Shaping a Nanobody for a LytTR Domain Protein

A binding site made largely of beta strands poses a mixed chemical problem. Its exposed backbone offers hydrogen bonds, while aromatic, aliphatic and charged side chains lie close together, each suited to a different partner. Here such a site belonged to a LytTR family transcriptional regulator DNA-binding domain-containing protein from Fibrella, and the binder was a nanobody of 121 residues. All structures and outcomes described here were predicted by a model, and none was measured.

The target sequence was: MTTASQTAPGPTKIAGTPPQATLQIYQHNMGQQRMPVCELVLLQSNANYTWLVWTNGQRLLMPRTLKYYESKLPTSGFVRLHRNCTVNVQHIKAITRKVRVVEVQLSNGVCLTVARRRWTLVKRQFSQLGIS

The starting nanobody was: EVQLVESGGGLVQPGGSLRLSCAASGSLSSNTDMAWYRQAPGKGRELVAGINSNGYATYADSVKGRFTISRDNAKNTLYLQMNSLRPEDTAVYYCAFYEWVSPYIPKTDYWGQGTLVTVSS

This is the structural model for those sequences.
């Protein structure tokens, strides 16, 4: 039997998000800002626009698509739960399997659902990131 | 019930300026984000600018540097200063208020009736 006593215990919750990755955001009254990606909780589509939701409760409605902002994020550390929502895995607090859906609870209190039929794809992405 | 009323639209020549206002009647939580949208004839409604409860403003590329969004929280009023206006800015402008129960839980979205801005020589 191989034991965990020979390796550092407690795998990290996520792998691959750089510690100080930033997302550049222009705000007219404050100029160009670099917001830390580790504080970004989720991206939510609003038609062709995107809510960026941060840990401090800040919400920014951005004039670009969800796909645009996804292209600016690290390739790991974020998972698309459905066409309108992408979450930072660092901020997933709990996953609860129910009869028809899987519920994903985030650190900011937001609770999102993934249909059971889509869960297989999402679960694979979590496994690839080292999340069980 | 919250009602939003836009004002300040009108006819203006290219290069001119207008200031739009959007006043809310009724009570809103302090956790409200606000935005201006516009809809040109034959086109879909598009986001022009947004401003969150902390005062952070965002702008569509087409208006950046020409338009300034602002808010007066004591009056629950949203403004849009539009400078260097162009014919392609012609549209009905709508204000939207996004009310939240808490920083994380949405409550209600409110929309105004619209105010027409025509930019023509």
């Amino acid at each position: 039997m191989t034991t965990a006593s020979q390796t550092a215990p407690g795998p990290t919750k996520i792998a691959g998000t750089p510690p100080q990755a930033t997302l550049q955001i222009y705000q007219h009254n404050m100029g160009q800002q670099r917001m830390p990606v580790c504080e970004l909780v989720l991206l939510q589509s609003n038609a062709n626009y995107t809510w960026l939701v941060w840990t401090n409760g800040q919400r920014l409605l951005m004039p670009r698509t969800l796909k645009y902002y996804e292209s600016k994020l690290p390739t790991s550390g974020f998972v698309r739960l459905h066409r309108n929502c992408t979450v930072n895995v660092q901020h997933i607090k709990a996953i609860t399997r129910k009869v028809r859906v899987v519920e994903v609870q985030l650190s900011n209190g937001v609770c999102l659902t993934v249909a059971r039929r889509r869960w297989t794809l999402v679960k694979r992405q979590f496994s690839q990131l080292g999340i069980s | 019930e919250v009602q939003l009323v836009e004002s300040g639209g009108g006819l203006v020549q290219p290069g001119g300026s207008l200031r739009l206002s959007c006043a809310a009647s009724g009570s809103l939580s302090s956790n409200t984000d606000m935005a201006w949208y516009r809809q040109a004839p034959g086109k879909g409604r598009e986001l022009v600018a947004g401003i969150n409860s902390n005062g952070y403003a965002t702008y569509a590329d087409s208006v950046k540097g020409r338009f300034t969004i602002s808010r007066d929280n004591a009056k629950n009023t949203l403004y849009l200063q539009m400078n260097s206006l162009r014919p392609e800015d012609t549209a009905v402008y709508y204000c939207a208020f996004y009310e939240w129960v808490s920083p994380y839980i949405p409550k209600t979205d409110y929309w105004g009736q619209g105010t027409l801005v025509t930019v023509s020589s």

Residues were numbered sequentially along each chain, without an antibody numbering scheme. Every mutation was in the binder, and each trial was built on and compared with the best design so far, called the template.

The first trial made Asp33Phe in CDR1, where the aspartate lay against target Trp51 and formed a salt bridge with target Arg59. Predicted binding was greatly reduced, and the complex could not be modelled reliably. Phenylalanine can stack with tryptophan but cannot balance an arginine's charge, which probably mattered more.

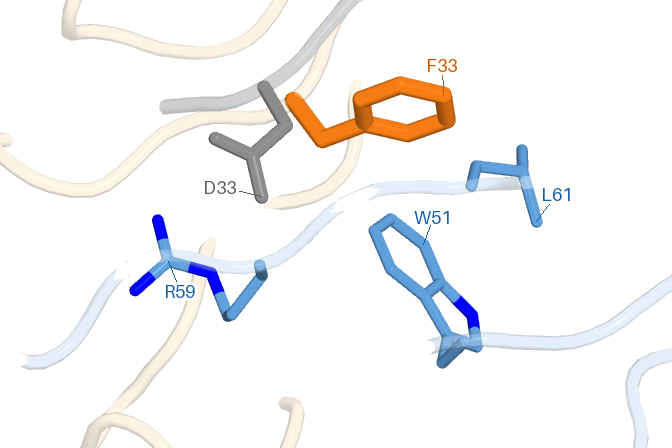
Asp33Phe overlaid on the template's pose near target Trp51, Arg59 and Leu61, with the old side chain gray, the new one orange and target residues blue. Only one of the repeated predictions is pictured each time, with dashes for its possible hydrogen bonds; the text follows the consensus of the predictions, so the two can differ.

The second trial, Asp33Leu, replaced the same salt-bridging residue with an aliphatic one. This was computed to be strongly unfavorable, again without a dependable binding geometry. Leucine resembles aspartate in shape, so the result pointed toward lost charge more than added bulk.

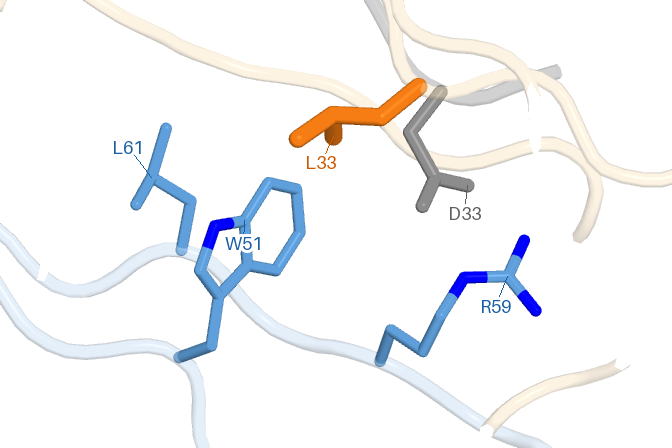
Asp33Leu overlaid on the template's pose beside target Trp51, Arg59 and Leu61.

Asp33Gly next removed the side chain that met target Trp51 and Arg59. Predicted binding fell sharply, and the binder's placement was uncertain. Glycine has no side chain to clash, which suggested that the aspartate made a contribution of its own.

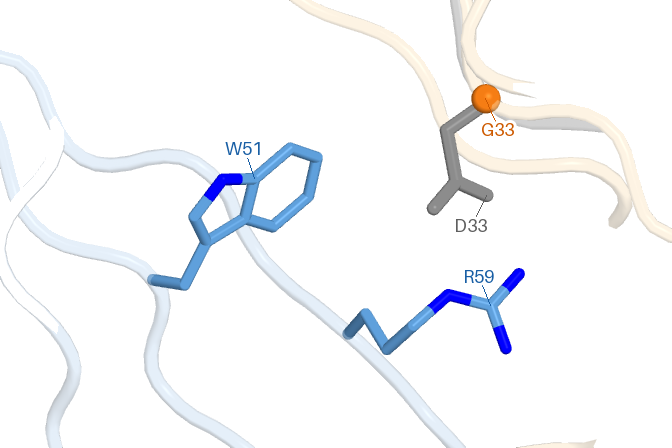
Asp33Gly overlaid on the template's pose near target Trp51 and Arg59.

The fourth trial moved to CDR2 with Thr58Trp. The threonine had hydrogen-bonded to the backbone of target Leu61 and rested against target Met62. The mutation was computed to be highly unfavorable and gave no trustworthy complex. An indole was probably too large for a position so near the target's main chain, and the hydroxyl was lost as well.

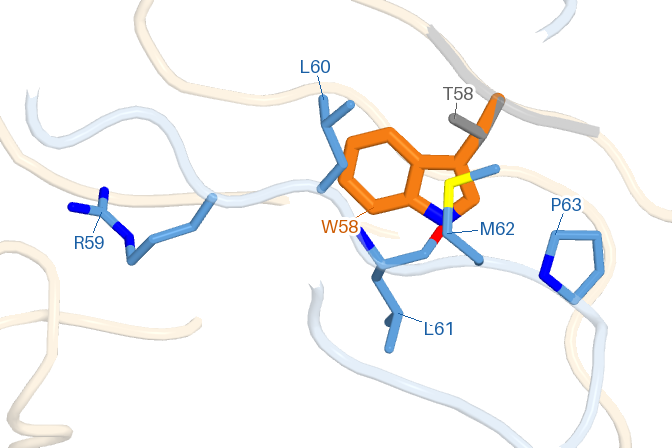
Thr58Trp overlaid on the template's pose along target Leu60, Leu61 and Met62.

Asn52Arg changed another CDR2 residue, one that hydrogen-bonded to the backbone of target Arg59. Predicted binding was much reduced, with no well-defined docking. A long arginine may have overshot the backbone that asparagine reached, while bringing positive charge close to the target's own.

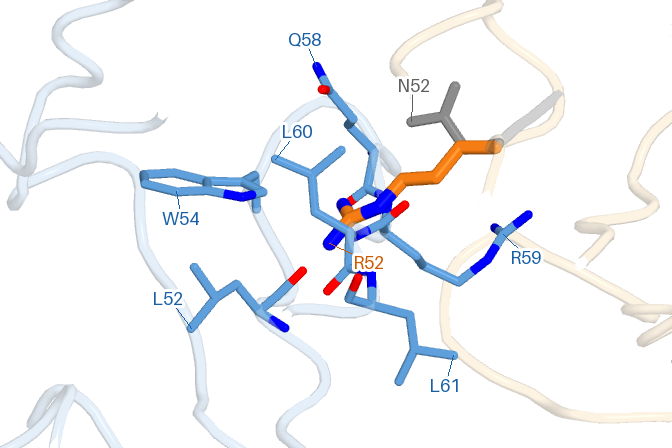
Asn52Arg overlaid on the template's pose near target Gln58, Arg59 and Leu60.

The sixth trial combined Ala35Phe + Tyr56Arg. Ala35 in CDR1 only grazed target Leu61, whereas Tyr56 in CDR2 lay against target Gln27, Met30 and Gln58. The pair was computed to be unfavorable, and the arrangement of the chains was unresolved. Crowding at position 35 or loss of the ring at 56 could have been responsible.

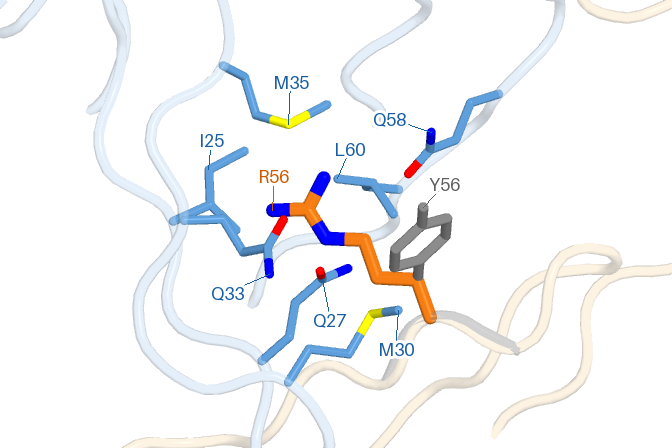
Tyr56Arg overlaid on the template's pose among target Gln27, Met30 and Gln58.

Asp33Ser then put a small polar residue in place of the partner of target Trp51 and Arg59. Predicted binding dropped steeply, and no reliable complex emerged. With aromatic, aliphatic, glycine and hydroxyl replacements all faring alike, the negative charge seemed to be the missing property.

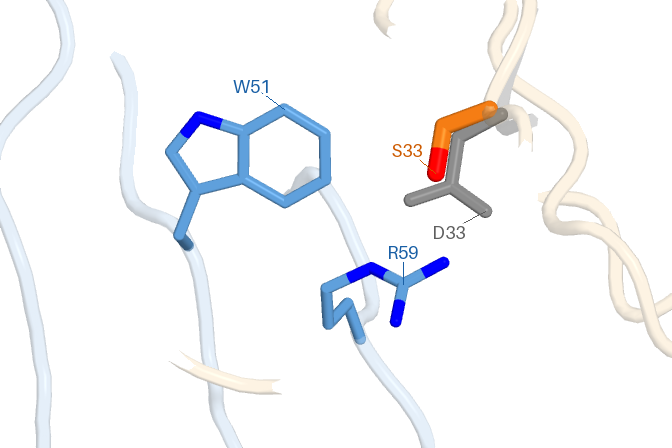
Asp33Ser overlaid on the template's pose beside target Trp51 and Arg59.

The eighth trial made Thr58Arg + Ser102Phe + Pro103Ser. Thr58 engaged target Leu61 and Met62, while in CDR3 Ser102 brushed target Arg59 and the backbone of Pro103 hydrogen-bonded to it. The set was computed to be very unfavorable and left the binding mode uncertain. Bulk at position 58 was again a plausible cause, although the loop changes could also have disturbed the contact with Arg59.

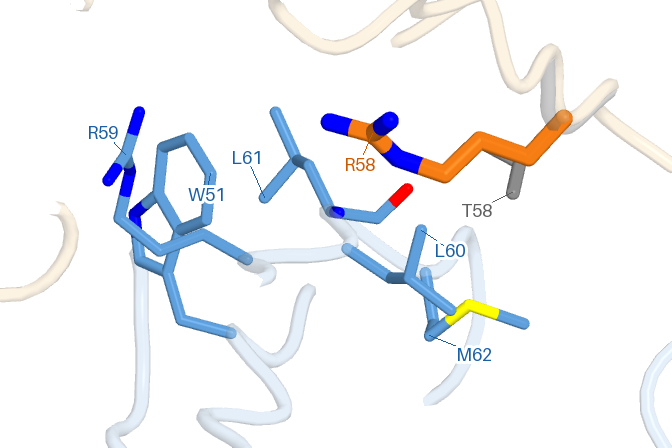
Thr58Arg overlaid on the template's pose near target Leu60, Leu61 and Met62.

Asp33Ala + Asn54Thr + Tyr104Trp altered all three CDRs. Asp33 held the salt bridge, and Asn54 lightly touched target Gln58. Tyr104 hydrogen-bonded to the backbone of target Thr55 and lay against target Asn108 and Val110. Predicted binding was severely reduced, and the binder could not be placed with confidence. Losing Asp33 was probably sufficient, so little could be learned about the other mutations.

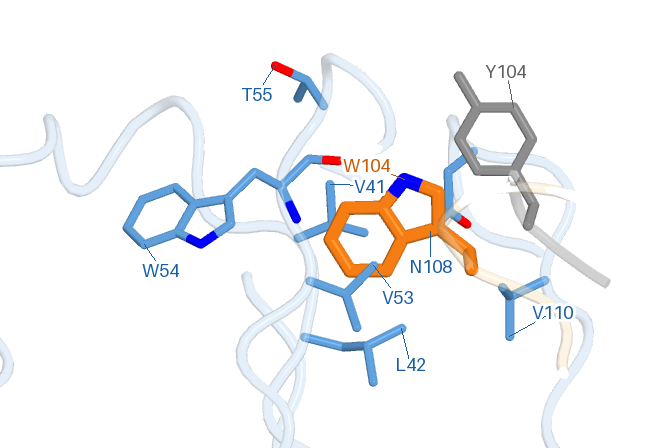
Tyr104Trp overlaid on the template's pose near target Thr55, Asn108 and Val110.

The tenth trial, Asp33Gly + Tyr56Arg, removed both the partner of target Arg59 and the ring beside target Gln27, Met30 and Gln58. It was computed to be strongly unfavorable, with no settled geometry. Asp33Gly alone had behaved similarly, so the arginine offered no evident rescue, and its own effect remained unknown.

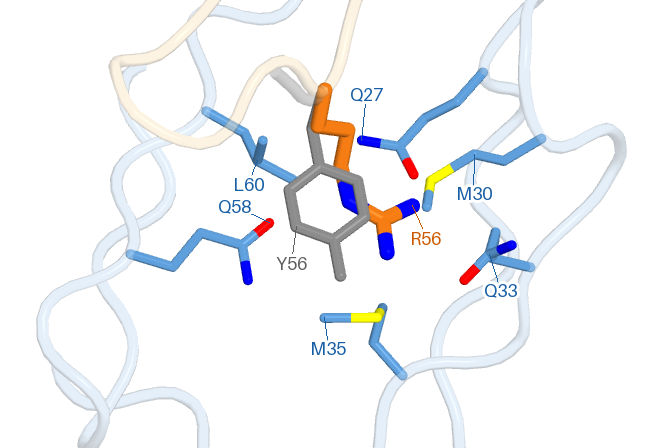
Tyr56Arg overlaid on the template's pose beside target Gln27, Met30 and Gln58.

Tyr104Ile changed only the CDR3 tyrosine that reached target Thr55, Asn108 and Val110. Predicted binding was improved, and the variant became the template. Isoleucine contacted target Leu42, Gln44 and Val110, while binder Pro103 gave up its hydrogen bond to Arg59 and settled against Val110. The smaller side chain apparently let the loop sit differently on this mostly nonpolar patch.

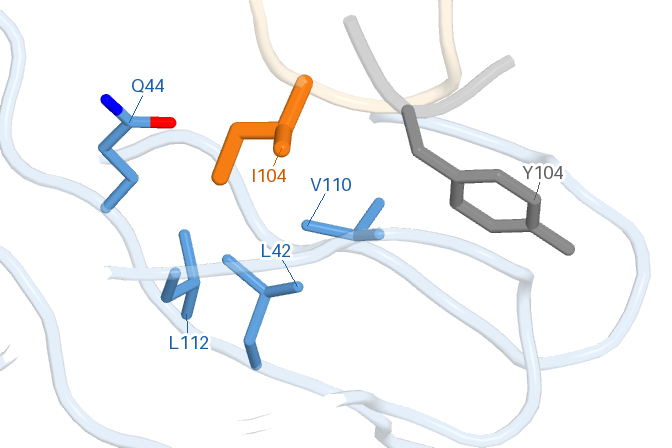
Tyr104Ile with the two binders superimposed, near target Leu42, Gln44, Val110 and Leu112.

The twelfth trial, Ile104Leu, exchanged the residue touching target Leu42, Gln44 and Val110 for its isomer. Predicted binding was essentially unchanged, and isoleucine was retained. Leucine kept only the Val110 contact, which suggested that an exact fit here mattered little.

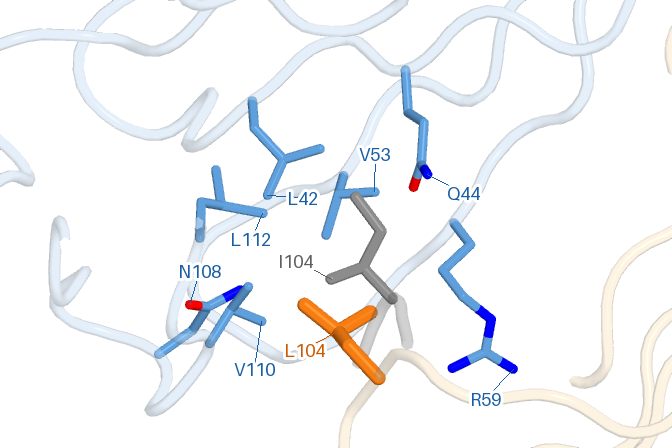
Ile104Leu near target Leu42, Gln44 and Val110.

Pro106Gln + Lys107Tyr followed, further along CDR3. The proline had no persistent contact with the target, and the lysine only skimmed target Trp51. The pair was computed to be favorable and was carried forward. Tyr107 now lay against Trp51, and binder Ile105 gained both side-chain contact and a backbone hydrogen bond with target Gln44. Gln106 itself made no lasting contact. Aromatic packing and a loop freed from proline's constraint were both plausible reasons, and the trial could not separate them.

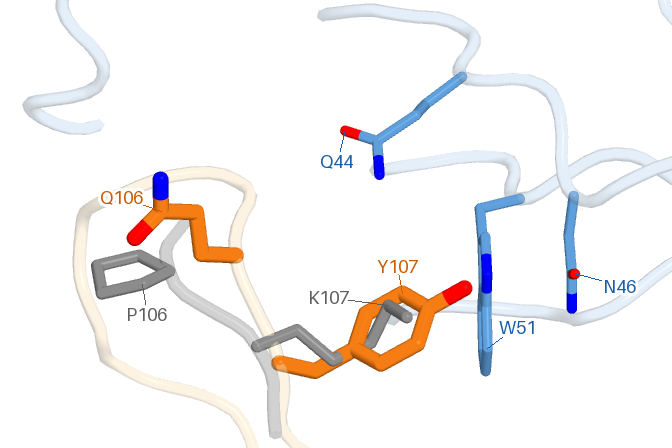
Pro106Gln + Lys107Tyr near target Gln44, Asn46 and Trp51.

The fourteenth trial made Ile104Asn, in a template where the isoleucine had only a slight contact with target Val110. Predicted binding was improved, and asparagine entered the template. It touched Val110 just as lightly, but binder Ile105 gained contact with target Leu42. Position 104 therefore seemed to act through the shape of the loop, with no need for a hydrophobic side chain.

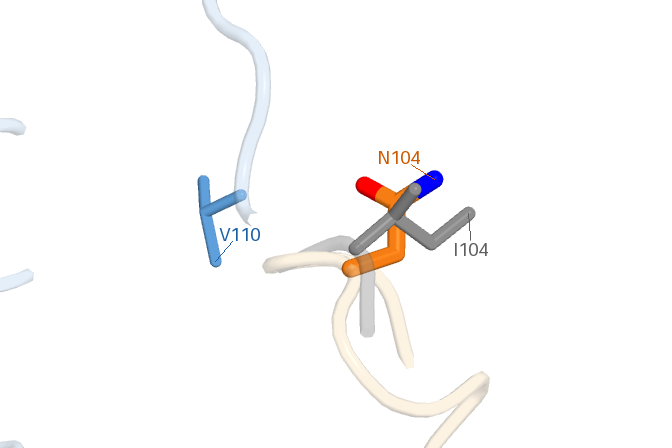
Ile104Asn beside target Val110.

Thr58Ser removed a methyl group from the residue that met the target's Leu61 backbone and Met62. Predicted binding stayed about the same, so the template stood. Serine preserved both interactions and added target Leu60. Binder Asn54 gained contact with target Gln58, and binder Tyr56 with target Ile25 and Leu60. However, binder Tyr59, Lys64 and Ile105 parted from target His28, Tyr26 and Leu42, respectively. The small hydroxyl-bearing residue apparently sufficed, with gains and losses roughly cancelling.

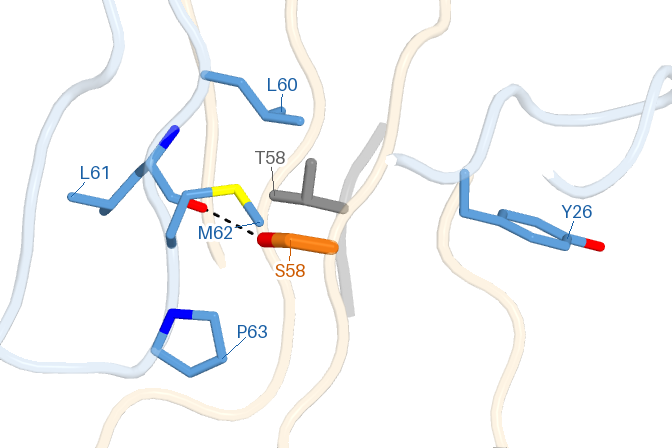
Thr58Ser near target Leu60, Leu61 and Met62.

The sixteenth trial, Ala35Pro, altered the alanine at the edge of target Leu61. It was computed to be unfavorable and was discarded. Proline made fuller contact with Leu61, yet binder Tyr107 lost its contact with target Trp51. Proline lacks a backbone NH and may have distorted the binder's strand. As phenylalanine had also appeared in an unfavorable variant, this position may have had little room for more than alanine.

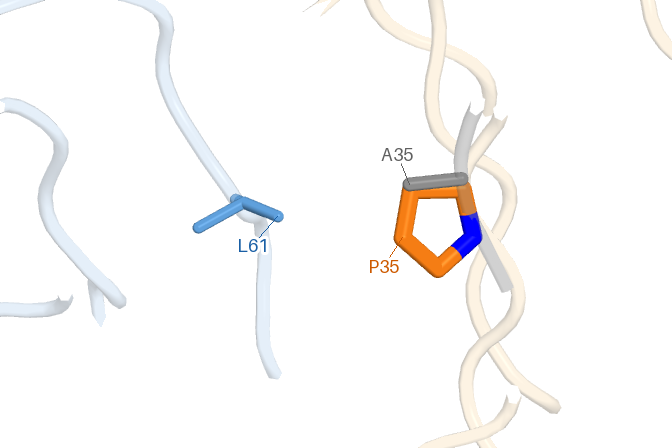
Ala35Pro beside target Leu61.

The seventeenth trial made Thr58Ser + Tyr59Ala + Asp109Glu. Thr58 engaged target Leu61 and Met62, Tyr59 lay against target His28, and Asp109 in CDR3 had no consistent partner. Predicted binding was improved, and all three mutations were kept. Ser58 retained its hydrogen bond and again reached target Leu60, while Ala59 and Glu109 only brushed target Pro63 and Asn46, respectively. Binder Ala57 formed a backbone-to-backbone hydrogen bond with target Tyr26, the backbone of framework Ile69 bonded to target His28, and binder Asn54 met target Gln58. Binder Tyr98 lost a hydrogen bond to target Asn46, and binder Ile105 left target Leu42. Removing the ring at 59 may have let the main chains approach, but only Thr58Ser had been tested alone, with a neutral result, so no single mutation could be credited.

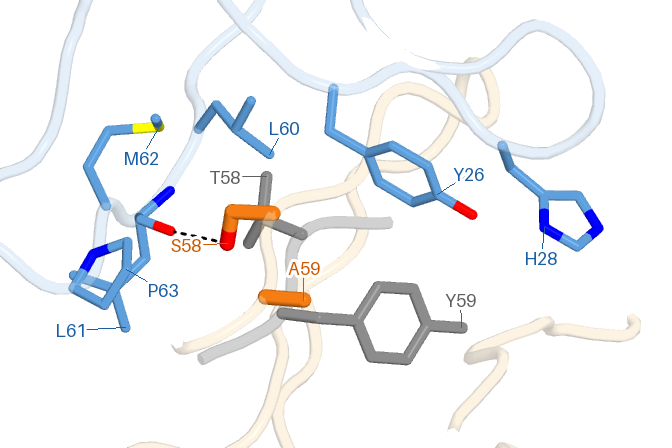
Thr58Ser + Tyr59Ala near target Tyr26, His28, Leu61 and Pro63.

That variant was the best overall, with a confidently modelled interface and predicted binding greatly improved over the start. It carried Thr58Ser + Tyr59Ala + Tyr104Asn + Pro106Gln + Lys107Tyr + Asp109Glu.

Its sequence was: EVQLVESGGGLVQPGGSLRLSCAASGSLSSNTDMAWYRQAPGKGRELVAGINSNGYASAADSVKGRFTISRDNAKNTLYLQMNSLRPEDTAVYYCAFYEWVSPNIQYTEYWGQGTLVTVSS

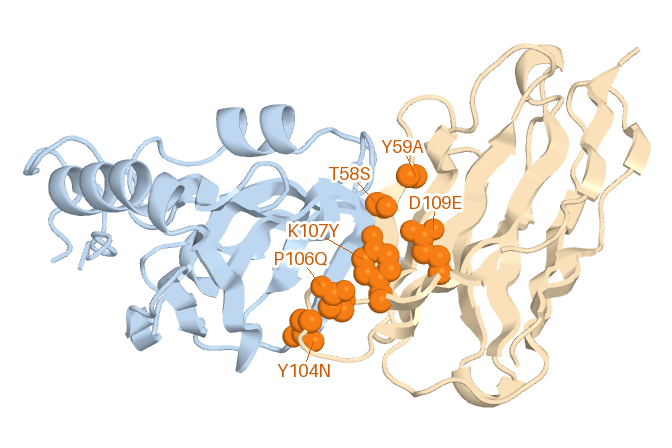
The final complex, with the target pale blue, the binder pale orange and side chains that differ from the start as orange spheres.

The predictions favored a binder that met target Arg59 with a negative charge at position 33 and surrounded target Trp51 with aromatic rings, supplied by Tyr98, Trp100 and Tyr107. Along the target's backbone at Arg59 and Leu61, they favored short hydrogen-bonding side chains: asparagine at 52 and serine or threonine at 58. Binder Leu47, against target Tyr49, Leu61 and Pro63, and binder Asp61, paired with target Arg64, supported the modelled interface from the framework, though neither was varied.

The preferred design also left room for backbone hydrogen bonds with target Tyr26 and His28, with alanine at binder position 59. In CDR3, the predictions favored a residue smaller than tyrosine at 104, with Ile105 lying against target Gln44 and Leu112. They argued against a neutral residue at 33, arginine at 52, bulk at 58 and proline at 35.